Reshaping a nanobody against a bacterial NAD(P)-binding domain

An aspartate on one of the target's helices sat at the heart of this site, with a loop of the nanobody gathered around its side chain. The target was a bacterial NAD(P)-binding domain-containing protein, and the binder was a 115-residue nanobody. The structures and the binding outcomes judged from them were all computed, and none was measured.

Target sequence: MKIVIIGGTGLIGSNVTNKLRQLGHTVIAGSPSTGINALTGEGLSDALENADVVVDLSNSPSFEDGPAIQFFQTVGRNILSAERNAGVKHHVILSIVGTHLMEGMGYMRAKKIQEDLVKSSGLPYTIVRSTLFFWKF

Starting nanobody: QVQLQESGGGLVQAGGSLRLSCAVSGITVSTAIMYWYRQAPGKQRELVAIISPSGITMYADSAKGRFTISRDNTKNTVYLQMDNLKPEDTAVYYCNALRDLRNYWGQGTQVTVSS

Backbone model:
């Protein structure tokens, strides 16, 4: 399969990229350093051409409410729009266990709304939930 | 046909309040992510507020504490209550719905805050 990983050069992303390549998949590790910037949209349509799956591992550089919501919504809308245009068949995001229980935290609310964006997209999706520990709090 | 129609904009003195309405037809507002965006002349369109299908709200830093997004599911309408308005809030305000990867935009309503 051709798999595009947004955030594919970060800590989690590089490990996921390496494991998927070892399994024989064609993996594009997307980040601003590889010419793929989901925040601006740069490089998305080229990267997603003929992609089967997109994995979004991007994370907000800020835990503050306003910056976090702006980041996840901008990135999510850019990626999902490019997936629709390219005919991508599956979208995967990494979220956090307990987003529904910790909605009083601005960052967790931003993650919950990110999940809602994916759920309302009409694309087949998977939401992988990990503990906050994996987000290096 | 999906239609979004904003209303409630106008001219207001700094410190004043306005309530914007977004009347929606063709989709149910509780099944979409509903957004308010704004765009001032010469600037990029910026996110102001979100209400998700699950009812969770979030705000841009510039709006937090002053603006409140809400919806009335019986009227299929989304609101933006804007309090303590500043000249920097002057912009065209757009209602936006996202569902099934489709963006539906209203035509916008002008808000002008005089000093």
């Amino acid at each position: 399969m051709k798999i595009v990983i947004i955030g594919g050069t970060g800590l989690i992303g590089s490990n996921v990229t390496n494991k998927l390549r070892q399994l024989g998949h064609t993996v594009i590790a997307g980040s601003p350093s590889t010419g793929i910037n989901a925040l601006t949209g740069e490089g998305l349509s080229d990267a997603l051409e003929n992609a089967d799956v997109v994995v979004d591992l991007s994370n907000s550089p800020s835990f503050e409410d306003g910056p976090a919501i702006q980041f996840f919504q901008t990135v999510g809308r850019n990626i999902l729009s490019a997936e629709r245009n390219a005919g991508v068949k599956h979208h995967v995001i990494l979220s956090i266990v307990g987003t529904h229980l910790m909605e009083g935290m601005g960052y967790m609310r931003a993650k919950k709304i990110q999940e809602d964006l994916v759920k309302s997209s009409g694309l087949p999706y998977t939401i992988v939930r990990s503990t906050l520990f994996f987000w290096k709090f | 046909q999906v239609q979004l129609q904003e209303s409630g904009g106008g001219l207001v003195q700094a410190g004043g309040s306005l309530r914007l309405s977004c009347a929606v037809s063709g989709i149910t507002v509780s099944t979409a992510i509903m957004y308010w965006y704004r765009q001032a002349p010469g600037k990029q369109r910026e996110l102001v507020a979100i209400i998700s299908p699950s009812g969770i709200t979030m705000y841009a830093d510039s709006a937090k504490g002053r603006f409140t997004i809400s919806r009335d599911n019986t009227k299929n309408t989304v609101y933006l209550q804007m309090d303590n308005l500043k000249p920097e809030d002057t912009a065209v305000y757009y209602c936006n719905a996202l569902r099934d990867l489709r963006n539906y935009w209203g035509q916008g309503t002008q808000v002008t805050v005089s000093s």

Numbering runs sequentially along each chain and follows no antibody scheme. The aspartate was the target's D116, which accepted hydrogen bonds from S52 and S54 in the binder's CDR2 loop. Nearby, the binder's Y35, N96 and N103 hydrogen-bonded to the target's R77, while hydrophobic side chains from all three CDR loops lay against the helices. Each design was made from the current lead and compared with it, beginning with the starting nanobody in that role.

Design 1 combined P53K and L101E, and the prediction suggested poorer binding. The binder's P53, in CDR2, had rested against the target's D116, and L101, in CDR3, against L80, R84, S121 and L123. The new charges might seem to complement D116 and R84, but the variant could not be placed reliably on the target, and neither substitution could be blamed individually.

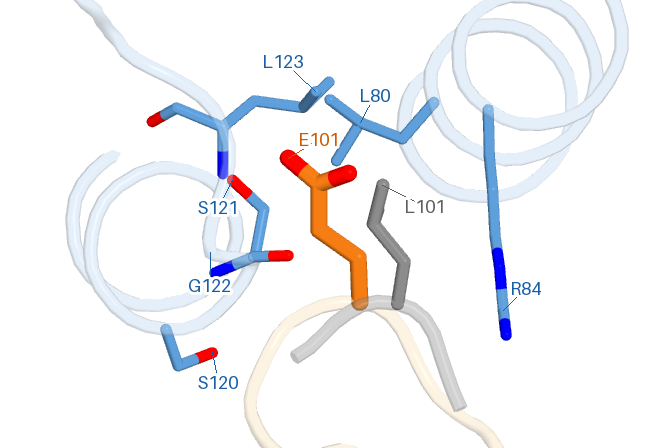
L101E, laid onto the earlier design's pose near the target's L80, R84, S121 and L123, with the old side chain gray, the new one orange and target residues blue. The close-ups each come from a single predicted structure, whose polar contacts are dashed; some don't hold up in repeat predictions, and the text doesn't count them.

In design 2, M58K decreased the predicted affinity. This CDR2 methionine had lain against the target's D65, I69, R109 and I113, and with lysine the model found no dependable pose. A positive charge was probably unwelcome between isoleucines and beside an arginine, even with an aspartate nearby.

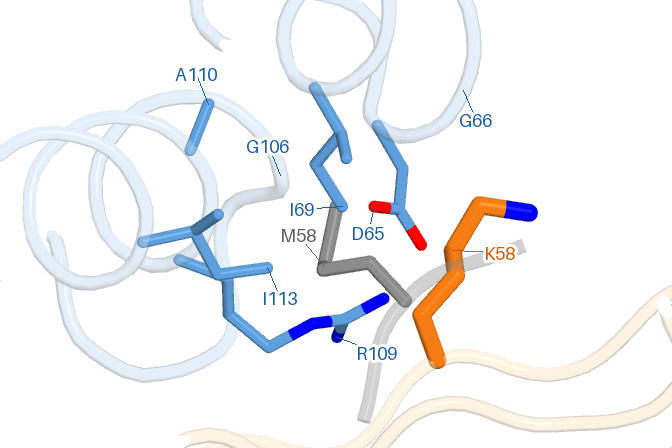
M58K with the target's D65, I69, R109 and I113.

Design 3 carried R99I and, in the modelled complex, bound about as favorably as the current lead. Arginine and isoleucine alike only grazed the target's S120, so this CDR3 side chain seemed to contribute little. The substitution was not kept.

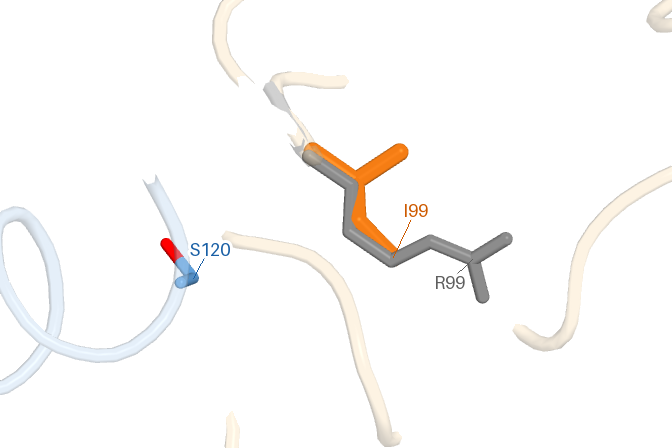
R99I beside the target's S120.

For design 4, I50T with P53V, the predicted binding outlook was negative. The binder's I50, in CDR2, had packed against the target's I69, Q73 and I113, and threonine offered less nonpolar surface. Valine, meanwhile, removed proline's constraint on the loop next to D116. Either might have mattered, but the complex was too uncertain to tell.

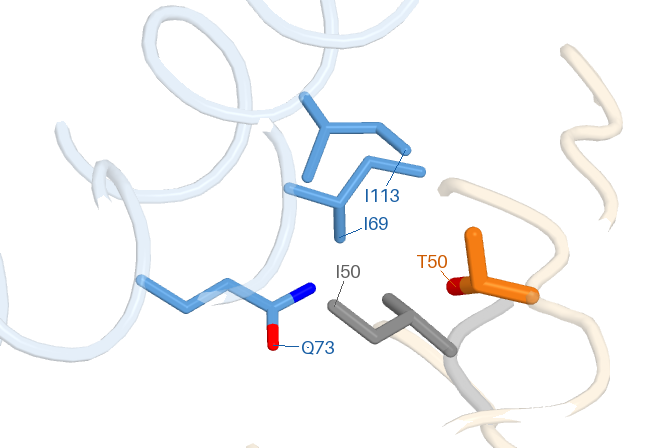
I50T with the target's I69, Q73 and I113.

Introducing I33K in design 5 lowered the computed affinity. The CDR1 isoleucine had made a hydrophobic contact with the target's L117, and the lysine variant had no trustworthy binding mode. The likely cost was putting a charge, which prefers water, against a leucine.

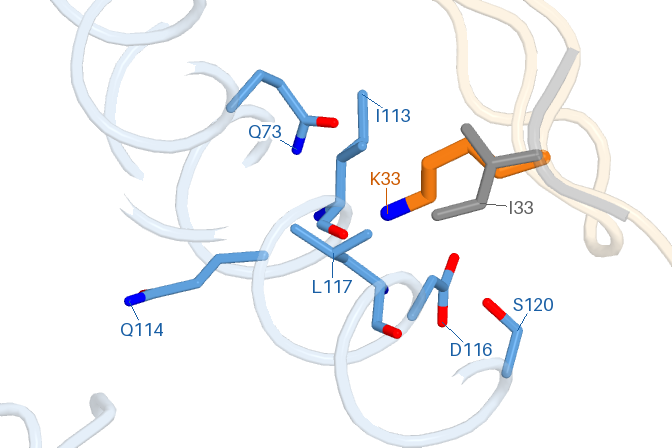
I33K, laid onto the earlier design's pose near the target's I113, D116 and L117.

With I56F and L101A in design 6, predicted binding deteriorated. The binder's I56, in CDR2, had nestled among the target's E103, R109, K112 and I113. Phenylalanine added bulk there, while alanine removed most of the side chain that had reached L80 and R84. No convincing pose emerged to distinguish crowding from lost packing.

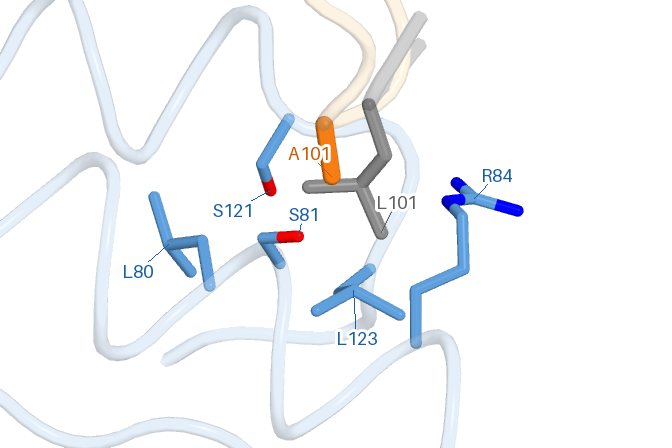
L101A with the target's L80, S81, R84, S121 and L123.

Modelling design 7, T31I with L98I, suggested essentially unchanged binding. In CDR1, T31 had only brushed the target's S120, and isoleucine made no lasting contact. In CDR3, I98 lay against the target's R77 and L117 just as leucine had, as might be expected of an isomer. The binder's Y35 lost its hydrogen bond to R77, and S52 its packing against I113, without evident net cost. The current lead stayed.

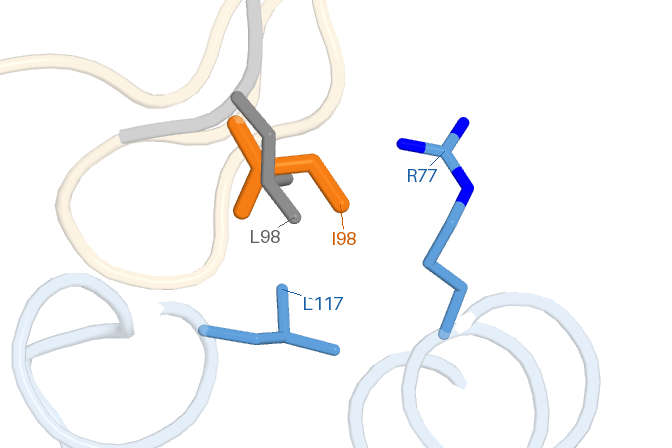
L98I with the target's R77 and L117.

As a result of I56F and R99H in design 8, expected affinity fell. The model could not settle on a complex. Since the binder's R99 had hardly met the target and had tolerated isoleucine, suspicion fell on the ring at position 56, which may have been too large for the space by the target's R109, K112 and I113. Phenylalanine was never tested there alone, however.

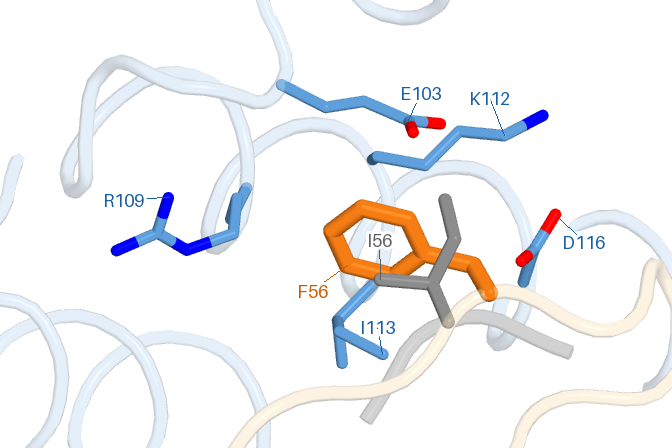
I56F among the target's E103, R109, K112, I113 and D116.

Design 9, with N96Q and L101F, bound less favorably than the current lead in the prediction. Glutamine lengthened a CDR3 side chain that had hydrogen-bonded to the target's R77, and phenylalanine enlarged the one lying against L80 and R84. Both could have upset a close fit, though the pose was too doubtful to show it.

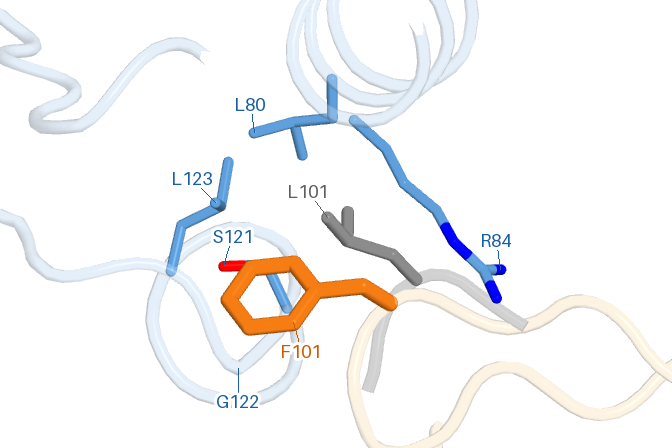
L101F, laid onto the earlier design's pose near the target's L80, R84, S121 and L123.

The computed outlook for design 10, I33R with I56R, was negative. One isoleucine had covered the target's L117, and the other had sat beside the positively charged R109 and K112. Arginines plausibly suited neither setting, and no reliable complex was found. This agreed with I33K, although the two substitutions could not be separated.

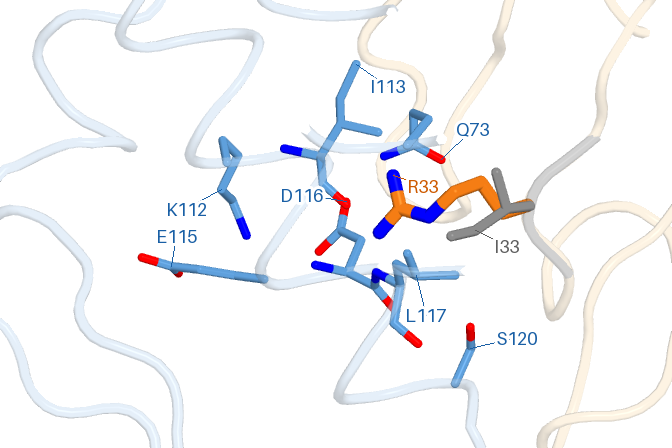
I33R, laid onto the earlier design's pose near the target's I113, D116 and L117.

Introducing L101F by itself in design 11 reduced the predicted affinity. Leucine's contacts with the target's L80, R84, S121 and L123 gave way to an uncertain placement of the whole binder. This substitution was therefore enough to do harm without N96Q. Hydrophobicity alone apparently did not satisfy the patch, which may have needed leucine's size and branching.

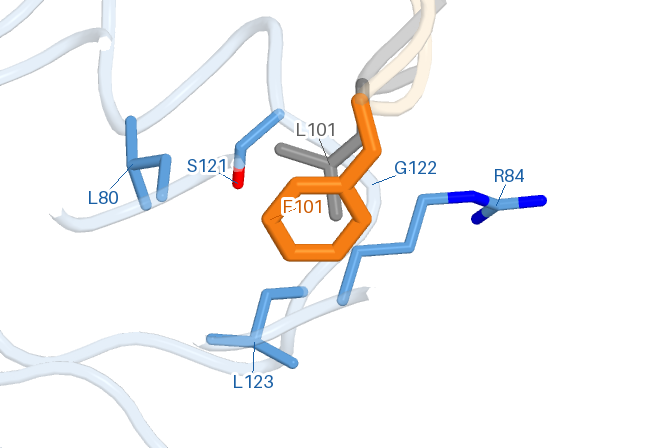
L101F with the target's L80, R84, S121, G122 and L123.

With M58F in design 12, predicted binding improved greatly. Phenylalanine kept methionine's contacts with the target's D65 and I69, gave up R109 and I113, and reached G66. Glycine leaves a helix surface exposed, and a flat ring may have fitted there better than a flexible methionine or charged lysine. Elsewhere, the binder's S54 gained a backbone hydrogen bond to D116, while I50 lost its packing against I69, Q73 and I113. This design became the current lead.

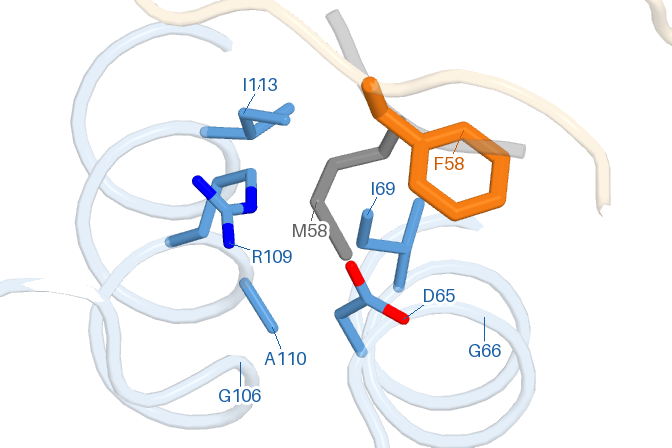
M58F with the target's D65, G66, I69, R109 and I113.

The prediction for design 13, T31R with P53S, suggested much poorer binding. Position 31 remained at the fringe, near the target's S120, while serine at 53 almost lost the contact proline had made with D116. The binder's R99 gained a hydrogen bond to the backbone of S120, but D100 lost its backbone hydrogen bond to R84. Reduced packing at 53 was a plausible cause, though the arginine could have contributed.

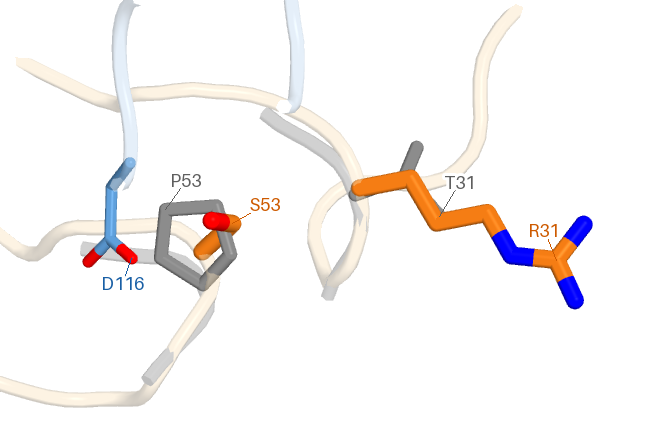
P53S and T31R, shown with the target's D116.

As a result of N103D in design 14, computed affinity increased. In the current lead, this CDR3 asparagine had only slight contact with the target's R77. Aspartate, nearly the same shape but negatively charged, formed a salt bridge with it, which likely explained the gain. The design took over as the current lead, carrying M58F and N103D.

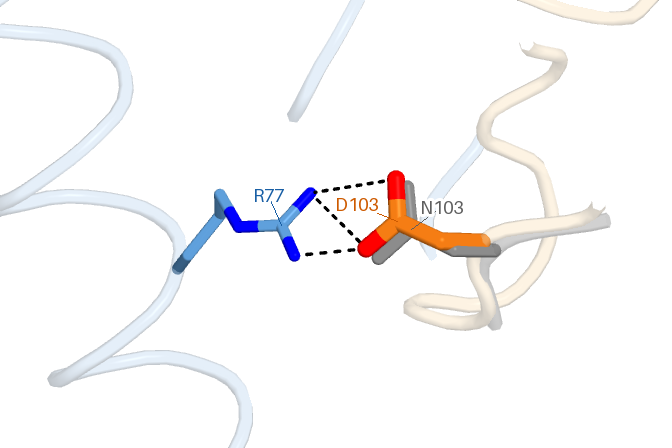
N103D beside the target's R77.

In the modelled complex, design 15, with P53L and I56V, bound more favorably than the current lead. Where proline had packed only against the target's D116, leucine also reached K119 and S120. Its backbone hydrogen-bonded to D116 too, and proline lacks the amide hydrogen to donate such a bond. Serine has that hydrogen yet had made little contact, so leucine's reach may have mattered as well. The smaller V56 let go of the target's E103 but kept R109, K112 and I113, and the binder's I33 gained contact with D116. Credit could not be divided, and both substitutions joined the current lead.

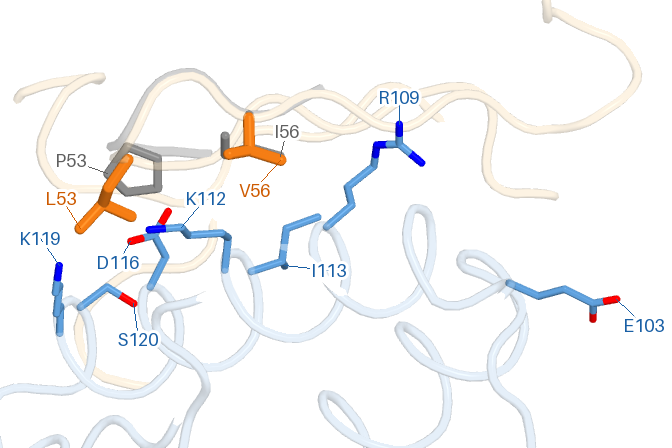
I56V and P53L with the target's E103, R109, K112, I113, D116, K119 and S120.

For design 16, F58M with D100R, the predicted outlook was negative. The restored methionine touched the target's I69 but lost D65 and G66. In CDR3, arginine preserved position 100's backbone hydrogen bonds to the target's R84 and S120 and added packing against S121. Losing the ring was the likelier cause, given design 12, although a positive charge near R84 might also have hurt. Neither substitution was kept.

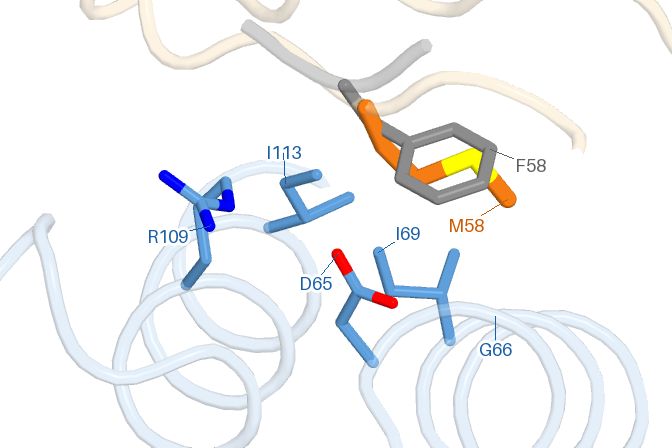
F58M with the target's D65, G66, I69, R109 and I113.

The best design overall was design 15, carrying P53L, I56V, M58F and N103D. Its interface was confidently modelled, and it was predicted to bind far better than the starting nanobody.

Final nanobody: QVQLQESGGGLVQAGGSLRLSCAVSGITVSTAIMYWYRQAPGKQRELVAIISLSGVTFYADSAKGRFTISRDNTKNTVYLQMDNLKPEDTAVYYCNALRDLRDYWGQGTQVTVSS

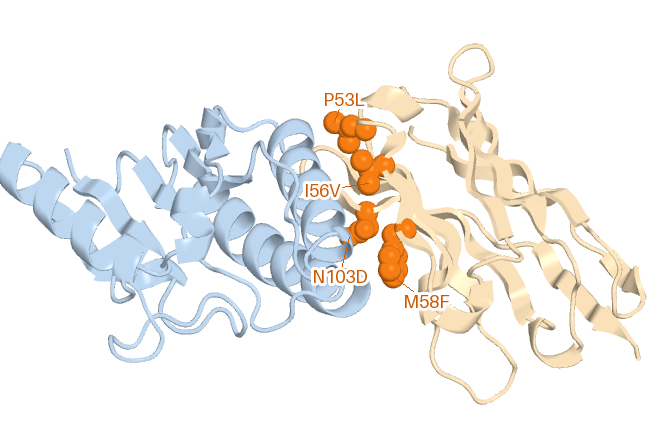
The whole final complex, with the target pale blue, the binder pale orange and side chains that differ from the start as orange spheres.

For this target, the predictions favored an aromatic ring at binder position 58, over the target's G66 and I69, and an aspartate at 103 to pair with R77. They favored surrounding the target's D116 with hydrogen bonds from binder positions 52 to 54, with leucine at 53 and valine at 56 supported as a pair. The best design also kept isoleucine at 33 against the target's L117, leucine at 101 against L80 and R84, tyrosine at 35 bonded to Q73, and backbone hydrogen bonds from 57 and 100. Positions 31 and 99 offered little contact.

The clearest things to avoid, according to the predictions, were lysine at 33 or 58 and phenylalanine at 101. Bulky residues at 56 and serine, lysine or valine at 53 also fared badly, though only in combination with other substitutions. Charge helped where it had an accessible partner, while the packed positions appeared to prefer nonpolar side chains of the appropriate shape.